# Shaping an antibody against a nucleotidyltransferase domain

The target is a polymerase beta nucleotidyltransferase domain-containing protein, possibly just one domain of it. Its site spans helices and loops rich in charged side chains.

Target sequence: MNTTKHSLKLSQKEAVVKKISSYLHGECDEITAAYLFGSFVTEDSFADIDLGIITNVEPESSLNYELNLESKLERVIKYPMDIRIINRAPLSFCQSVIRNGRIVVDRDPNMRADFEGLILKKYFDFAPFHRRYLQEVINAPI

Starting antibody Fv: VH: QVQLQQSGPELVRPGVSVKISCKGSGYTFTKYNTHWVKQSHAESLEWIGVIDSRTGWTNYNQKFKDKATMTVDISSSTAYLELARLTSEDSAIYYCARKLKLSDAFAYWGQGTLVTVSS VL: DIVMTQTPKFLLVSAGDKVTITCKASQSIGNLLTWYQQKPGQSPKLLIYYASKRYTGVPDRFTGSGYGTDFTFTISTVQAEDLAVYFCQQNLELPRTFGGGTKVEIK

Structure prediction before any mutation:
């Protein structure tokens, strides 16, 4: 976890967003959709910039792909990146990304809408079980 | 077999516009950006810009932003480069290119389109 | 923009000689450096990417090395068919920028 905090004015943040969007559009034609999320989007200060991506190919290693892209983007934008392929990420993570994220690449709007719709449907079907489980754990005798 | 087929040579007068085509085959056109490169002489390659085949999003080298216009026609799997208000400095070979899927290198190039601007 | 300085501009060599071409970036590009070969009347052909990885079908006599700002391209034993102009290109950012090229001639 990066403990160095950065604080940028809105106009500086928008310049960084534009750099990221331009990089992904120009360099990463395998990325079909991308979301910025996390504290960079929602707060005044941030330790790193969180990016969720949907790809049109599955790399042999998602981790190696993510780390390589982080390294390339960090050299260009000069801030730490945390990049995650969300094609098959856990449901709660995907829901958080699409709910709170800012779209910066949208090459296939129909695919993205289908993905978001599926995640939201699955999340709401699962959410009653999660809430019920927590209630049962909280109320369970120890 | 990935193939980029460009339109033929152009001989034009100064001040006229020209539109070069680049037809992609052997791959899904909308999954790859198309890049354009100018070659003024044997030892001069200059990147003009890139166009996103699906969205039409573009990024131009600042040097060419008032000279070049890139477009795509998804239905024909064809990218276009239009060069405006031609001068003798625009005489060159123009290439389209496509990168490898998970790499940044241009593995596929069109055959080039020679543009000659006569005075 | 990242400026790529390529040297030498011209080499006249005999078959069997070693050819060494260098490329210097104006800022660090990591290993994001590509080498192309362009034979007379042809389009550029990809030889090496990620500074040292040979593209499919490229003979072993072509090698690349380097990291950061300084890169080297070598033809270990040049052959007659290697007569071409060779270019480096940085792959870190847009605009893509190329070296000025090295013309290799065989005597």
């Amino acid at each position: 976890m990066n403990t160095t905090k950065h604080s940028l004015k809105l106009s500086q943040k928008e310049a960084v967003v534009k750099k990221i969007s331009s990089y992904l559009h120009g360099e990463c034609d395998e990325i079909t959709a991308a979301y910025l999320f996390g504290s960079f989007v929602t707060e005044d200060s941030f330790a790193d910039i969180d990016l969720g991506i949907i790809t049109n190919v599955e790399p042999e290693s998602s981790l190696n792909y993510e780390l390589n892209l982080e390294s390339k983007l960090e050299r260009v934008i000069k801030y730490p990146m945390d990049i995650r392929i969300i094609n098959r990420a856990p449901l709660s993570f995907c829901q958080s990304v699409i709910r709170n994220g800012r779209i910066v690449v949208d090459r296939d709007p129909n695919m993205r809408a289908d993905f978001e719709g599926l995640i939201l449907k699955k999340y709401f079907d699962f959410a009653p079980f999660h809430r019920r489980y927590l209630q049962e754990v909280i109320n369970a005798p120890i | 077999q990935v193939q980029l087929q460009q339109s033929g040579p152009e001989l034009v007068r100064p001040g006229v516009s020209v539109k070069i085509s680049c037809k992609g085959s052997g791959y899904t056109f909308t999954k790859y950006n198309t890049h354009w490169v100018k070659q003024s002489h044997a030892e001069s390659l200059e990147w003009i810009g890139v166009i996103d085949s699906r969205t039409g999003w573009t990024n131009y080298n600042q040097k060419f932003k008032d000279k070049a216009t890139m477009t795509v026609d998804i239905s024909s799997s064809t990218a276009y480069l239009e060069l405006a208000r031609l001068t003798s400095e625009d005489s060159a070979i123009y290439y389209c290119a496509r990168k490898l899927k998970l790499s940044d290198a241009f593995a596929y190039w069109g055959q080039g389109t020679l543009v000659t601007v006569s005075s | 923009d990242i400026v790529m300085t390529q040297t030498p501009k011209f080499l006249l060599v005999s078959a069997g000689d070693k050819v060494t071409i260098t490329c210097k970036a104006s800022q660090s590009i990591g290993n994001l450096l590509t080498w192309y070969q362009q034979k007379p009347g042809q389009s550029p052909k990809l030889l090496i990417y990620y500074a040292s990885k040979r593209y499919t079908g490229v003979p072993d006599r072509f090698t690349g090395s380097g990291y950061g700002t300084d890169f080297t391209f070598t033809i270990s034993t040049v052959q007659a068919e290697d007569l071409a102009v060779y270019f480096c290109q940085q792959n870190l950012e847009l605009p893509r920028t190329f070296g000025g090229g090295t013309k290799v001639e065989i005597k």

The site offers acidic Glu27, Asp29 and Glu30, basic Lys72, Arg75 and Arg107, and nonpolar Val57 and Pro59. Antibody residues carry H: or L: for the heavy or light chain, numbered sequentially along each; target residues have no prefix.

Every structure and binding outcome here comes from computation rather than experiment. Each trial modifies the running best, initially the starting antibody, and is compared with it.

## 1. H:Y32Q, L:L92E and L:E93T

L:Leu92 rests against Arg75 and Val76, while H:Tyr32 grazes Asp29 and L:Glu93 grazes Glu27 and Val76. What happens when the leucine becomes acidic and the other two become neutral, polar residues?

The variant is predicted to bind far worse and is dropped. It has no reliable modelled pose, so contacts cannot explain the loss.

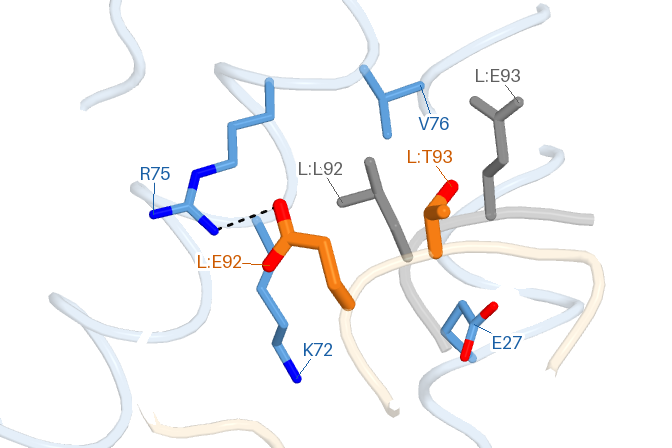
L:L92E and L:E93T near Glu27, Lys72, Arg75 and Val76, with old side chains gray, new ones orange and target residues blue. These views use one predicted model apiece and draw its polar contacts as dashes; a bond that most other predictions lack is treated as absent in the text.

## 2. H:Y32F, H:N59D and H:L102V

H:Leu102 lies against Glu30, Val57, Pro59 and Tyr65; H:Tyr32 skims Asp29, and H:Asn59 skims Ser22. How do close chemical relatives fare?

Together they are predicted to destabilize the complex greatly, and none is kept. No dependable pose emerges, though shorter valine may fail to reach across leucine's patch.

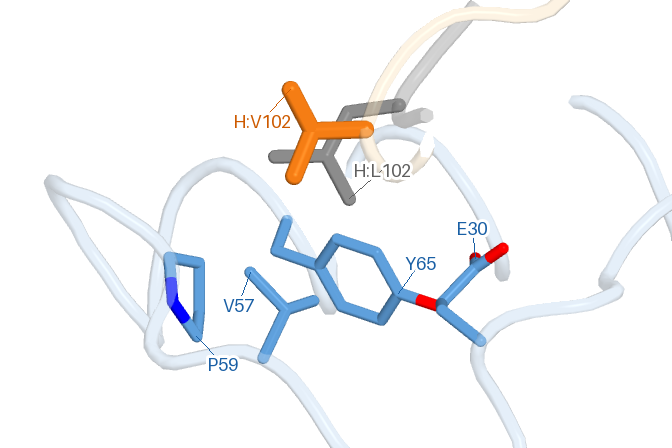
H:L102V with Glu30, Val57, Pro59 and Tyr65.

## 3. H:K101P and L:L92N

H:Lys101 touches Val57, and L:Leu92 touches Arg75 and Val76. What do a rigid proline and a small amide do here?

This design is predicted to bind worse, so the running best stays. L:Asn92 hydrogen-bonds to Arg75 but leaves Val76, and proline makes no lasting contact. Elsewhere, the H:Lys99 salt bridge to Asp29 and the L:Ser28 hydrogen bond to Arg75 disappear. These losses may outweigh new hydrogen bonds from H:Asn33 and H:Lys99.

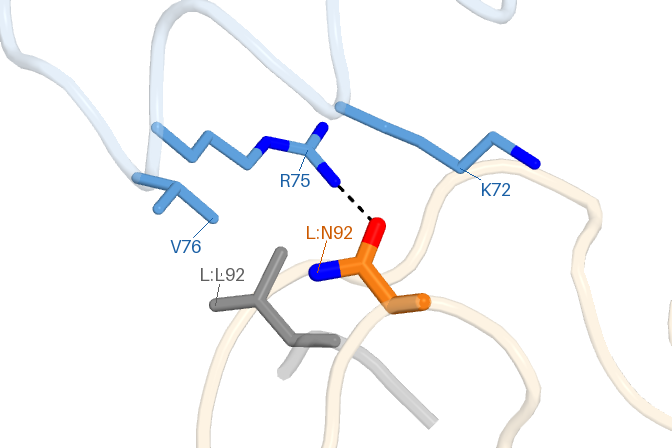
L:L92N beside Lys72, Arg75 and Val76.

## 4. H:Y32N, H:N59H and H:K99Y

H:Lys99 forms salt bridges with Asp29 and Glu30, whereas H:Tyr32 and H:Asn59 only brush the target. Can tyrosine take over from lysine while those two also change?

The combination is predicted to bind far worse and is discarded. Removing a positive charge beside acidic residues is a plausible cause, but there is no trustworthy pose to check.

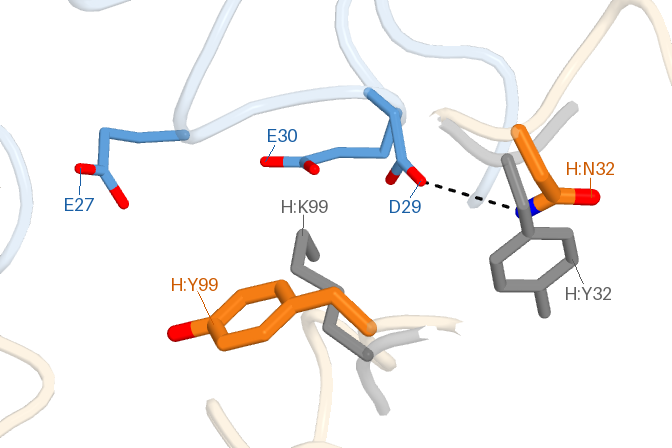
H:K99Y and H:Y32N near Glu27, Asp29 and Glu30.

## 5. H:W57L and H:D104Q

H:Trp57 covers Ser22, His25 and Gly26. H:Asp104 pairs with Lys72 but sits near the like-charged Glu27. What comes of shrinking one and neutralizing the other?

Severe destabilization of the complex is predicted, and both are rejected. The pose is uncertain; leucine may be a poor replacement for a broad ring lying against a helix.

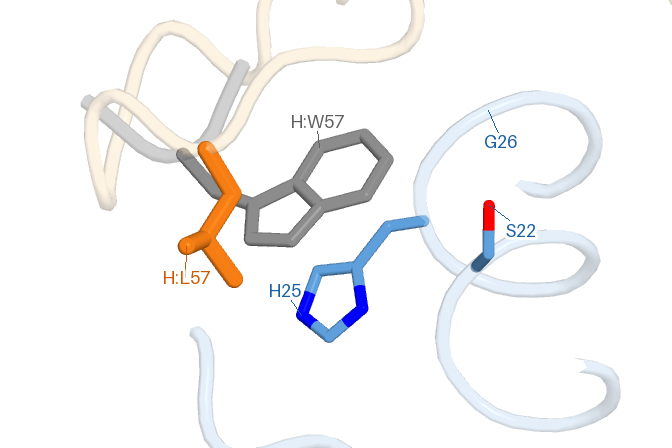
H:W57L with Ser22, His25 and Gly26.

## 6. H:N33H, H:R54G and L:L94S

H:Asn33 hydrogen-bonds to Asp29 and the His25 backbone. H:Arg54 engages the Arg107 backbone and pairs with Asp108, while L:Leu94 leans on Gly26 and Glu27. How does the interface take replacing all three?

The antibody is predicted to bind far worse, leaving the running best unchanged. Without a credible pose, no single substitution can be blamed, although glycine cannot preserve arginine's salt bridge.

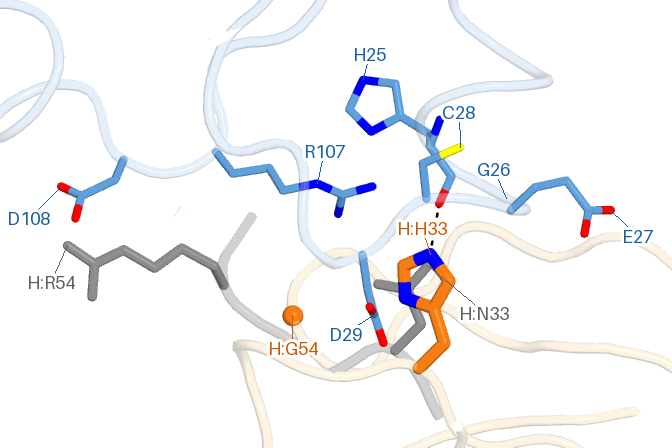
H:N33H and H:R54G near His25, Gly26, Asp29, Arg107 and Asp108.

## 7. H:D52S and H:T55I

H:Asp52 and H:Thr55 both press against Arg107, the aspartate forming a salt bridge. Would serine and isoleucine suit that arginine?

The pair is predicted to destabilize the complex sharply and is set aside. Its placement is unresolved, but losing the charge that complements Arg107 could contribute.

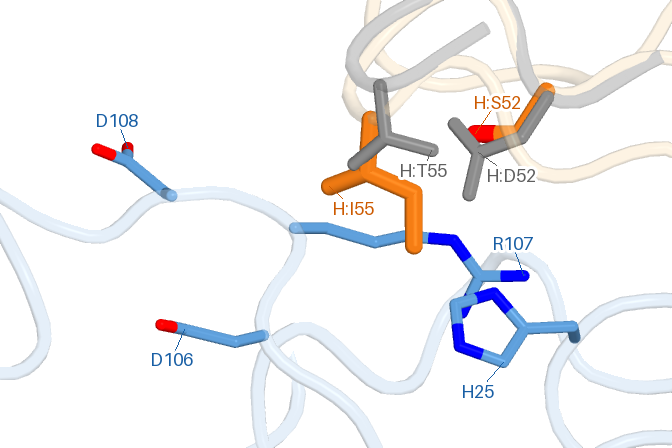
H:D52S and H:T55I, overlaid on the earlier design's pose, near His25, Asp106, Arg107 and Asp108.

## 8. H:N33V and L:L32I

H:Asn33 bonds to His25 and Asp29, and L:Leu32 rests on Lys72. What if both become nonpolar residues that branch near the backbone?

Predicted binding is far worse, with no convincing pose, and neither is retained. Valine's side chain cannot hydrogen-bond, which may matter. Histidine also fared badly there, though likewise alongside other substitutions.

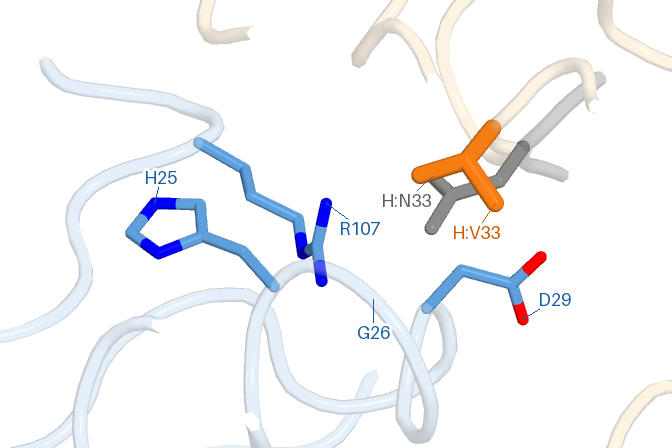
H:N33V among His25, Gly26, Asp29 and Arg107.

## 9. H:K101R and H:L102W

H:Lys101 and H:Leu102 share Val57, with the leucine also reaching Glu30, Pro59 and Tyr65. What does extra bulk do?

The variant is predicted to bind about equally well, so the running best stands. Arginine adds a hydrogen bond to Asn56, tryptophan adds contact with Glu58, and the L:Leu92 backbone bonds to Tyr23. There seems to be room here, but the contacts do not explain why no gain follows.

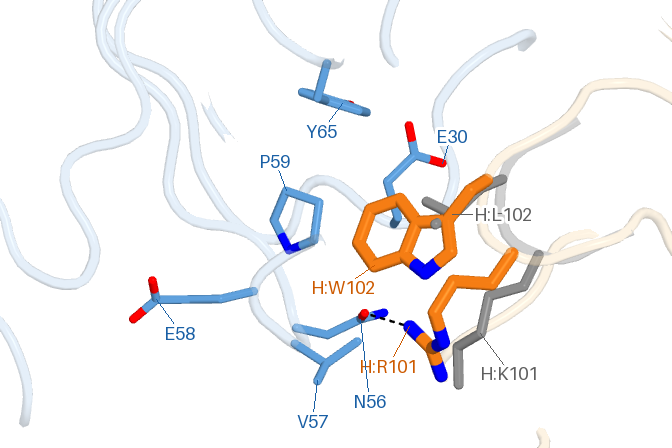
H:L102W and H:K101R with Glu30, Asn56, Val57, Glu58, Pro59 and Tyr65.

## 10. L:L94Q

L:Leu94 sits against Gly26 and Glu27. How does a polar amide compare?

Glutamine is predicted to stabilize the complex and enters the running best. It keeps the packing while hydrogen-bonding to Glu27 and the Gly26 backbone. H:Asn33 also gains a bond to that backbone, and the L:Leu92 backbone gains one to Tyr23. This lone substitution earns the credit, probably because it satisfies polar groups that leucine merely covers.

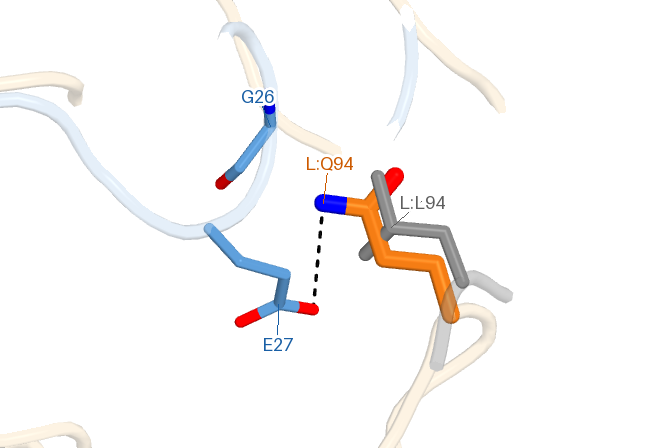
L:L94Q beside Gly26 and Glu27.

## 11. L:N91S and L:L92Q

L:Asn91 hardly reaches Glu27. L:Leu92 now contacts Lys72, Arg75 and Val76, and its backbone bonds to Tyr23. What do serine and glutamine bring?

The pair is predicted to bind better, and both carry forward. L:Gln92 hydrogen-bonds to Arg75 and the Lys72 backbone, while L:Ser91 grazes Tyr23 and Glu27. Glutamine's length may allow a backbone bond that asparagine missed in trial 3, though serine could share the credit.

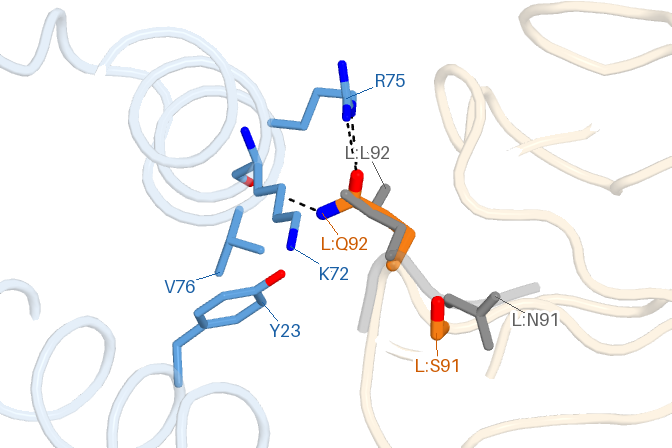
L:L92Q and L:N91S near Tyr23, Lys72, Arg75 and Val76.

## 12. H:K31N, H:D104P and L:L32D

H:Lys31 now only skims Asp29 and Asn56. H:Asp104 pairs with Lys72 close to Glu27, and L:Leu32 also touches Lys72. What follows from removing the lysine and moving the acid between chains?

These substitutions are predicted to stabilize the complex, and all join the running best. L:Asp32 forms salt bridges with Lys72 and Arg75; H:Asn31 and H:Pro104 make only faint contact. New hydrogen bonds include H:Asn33 to Arg107 and L:Tyr50 to Asn68, while some heavy-chain contacts with Arg107 and Tyr65 lapse. Either the new bridges or reduced repulsion from Glu27 might account for the gain.

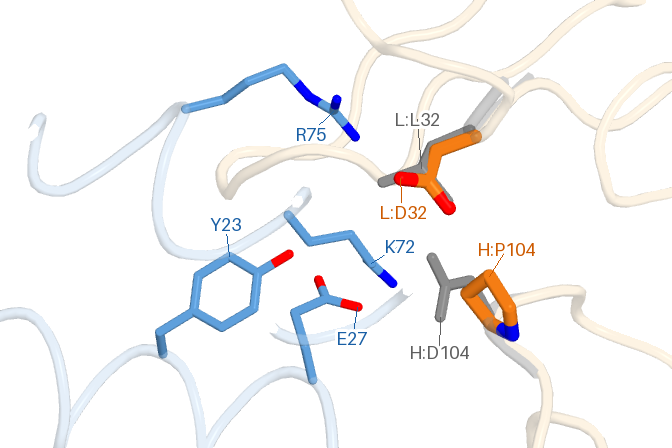
L:L32D and H:D104P with Tyr23, Glu27, Lys72 and Arg75.

## 13. L:Q94S and L:R96F

L:Gln94 hydrogen-bonds to Gly26 and Glu27, and L:Arg96 forms a salt bridge with Glu27. Can a small hydroxyl and an aromatic ring serve instead?

Worse binding is predicted, so glutamine and arginine stay. Serine scarcely reaches Glu27, and phenylalanine touches it without balancing its charge. The L:Asp32 bridge to Arg75 and the L:Tyr50 bond also vanish. Glu27 appears to prefer long, polar partners.

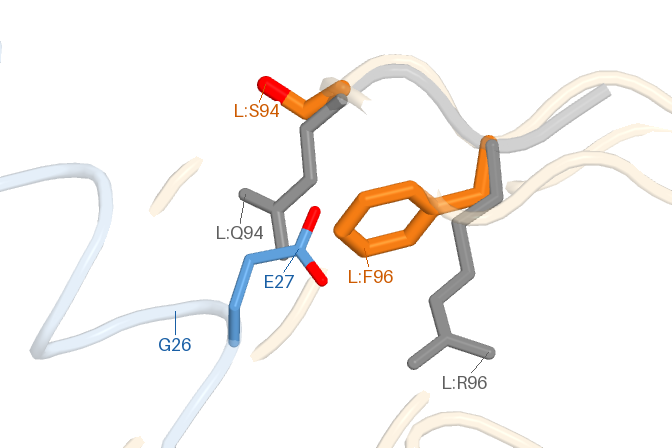
L:Q94S and L:R96F beside Gly26 and Glu27.

## 14. H:Y32H, L:Y50L and L:Q92Y

H:Tyr32 brushes Asp29, L:Tyr50 bonds to Asn68, and L:Gln92 bonds to Tyr23, Lys72 and Arg75. What does redistributing the aromatic rings do?

It is predicted to destabilize the complex greatly, and nothing is kept. L:Tyr92 lies on Arg75 without glutamine's hydrogen bonds, L:Leu50 has no persistent contact, and H:His32 still just brushes Asp29. The lost light-chain bonds are a likely cause.

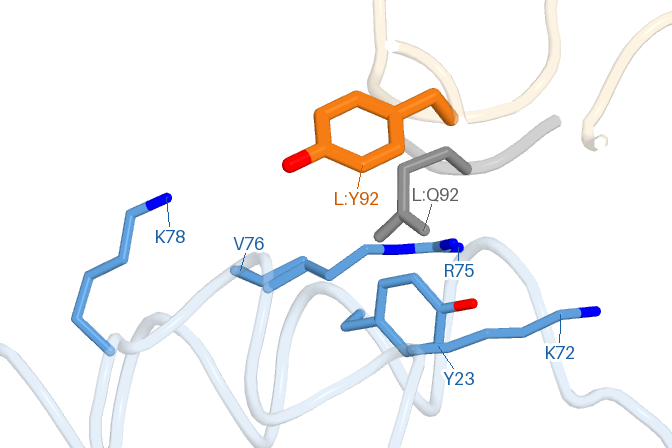
L:Q92Y near Tyr23, Lys72, Arg75, Val76 and Lys78.

## 15. L:D32A

L:Asp32 forms salt bridges with Lys72 and Arg75. What happens when it alone is trimmed to alanine?

Predicted binding is essentially unchanged, and the running best keeps aspartate. Alanine makes no sustained contact, so those bridges appear dispensable. The gain in trial 12 may therefore owe more to H:D104P, H:K31N or the removal of L:Leu32.

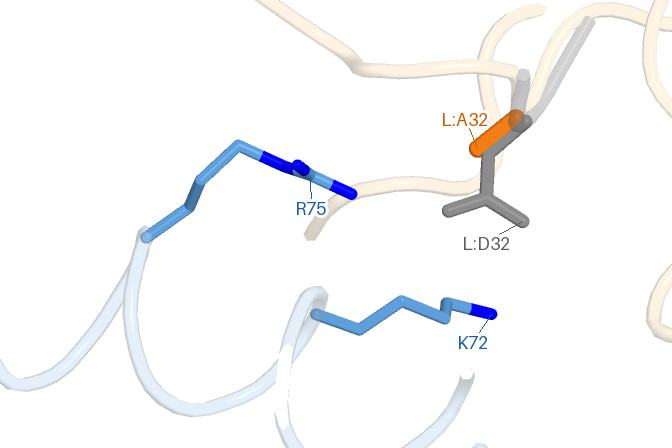
L:D32A with Lys72 and Arg75.

## What does this target want?

The overall best design comes from trial 12 and is predicted to bind far better than the start, with a confidently modelled interface. It carries H:K31N, H:D104P, L:L32D, L:N91S, L:L92Q and L:L94Q.

Final sequence: VH: QVQLQQSGPELVRPGVSVKISCKGSGYTFTNYNTHWVKQSHAESLEWIGVIDSRTGWTNYNQKFKDKATMTVDISSSTAYLELARLTSEDSAIYYCARKLKLSPAFAYWGQGTLVTVSS VL: DIVMTQTPKFLLVSAGDKVTITCKASQSIGNDLTWYQQKPGQSPKLLIYYASKRYTGVPDRFTGSGYGTDFTFTISTVQAEDLAVYFCQQSQEQPRTFGGGTKVEIK

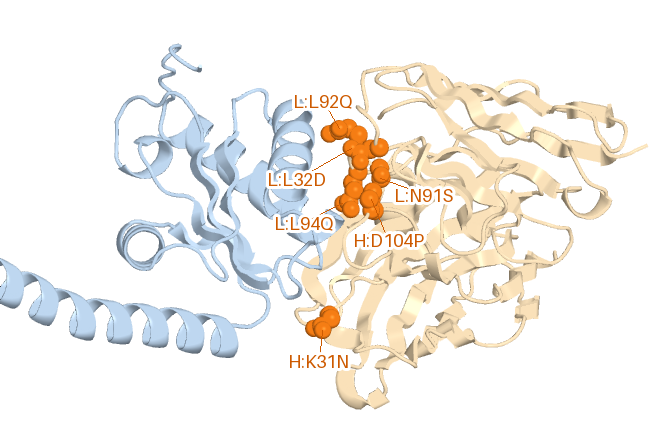
The final complex, with the target pale blue, the antibody pale orange and side chains that differ from the start as orange spheres.

The predictions favor long, neutral hydrogen-bonding side chains in the light chain's third binding loop. The clearest case is L:Gln94 against Gly26 and Glu27. L:Gln92 against Lys72 and Arg75 is also favored, though it arrives together with L:Ser91.

They also favor retaining complementary charges: H:Lys99 for Asp29 and Glu30, L:Arg96 for Glu27, H:Asp52 for Arg107 and H:Arg54 for Asp108. H:Asn33 and L:Tyr50 supply hydrogen bonds, while H:Trp57 and H:Leu102 supply bulky packing surfaces. The importance of each is inferred from grouped substitutions.

Extra contacts need not help: enlarging H:Lys101 and H:Leu102 together makes little predicted difference, as does trimming L:Asp32. The predictions favor designs that avoid shrinking the main packing residues, stripping Glu27 of its polar partners or, more tentatively, placing an acid beside it.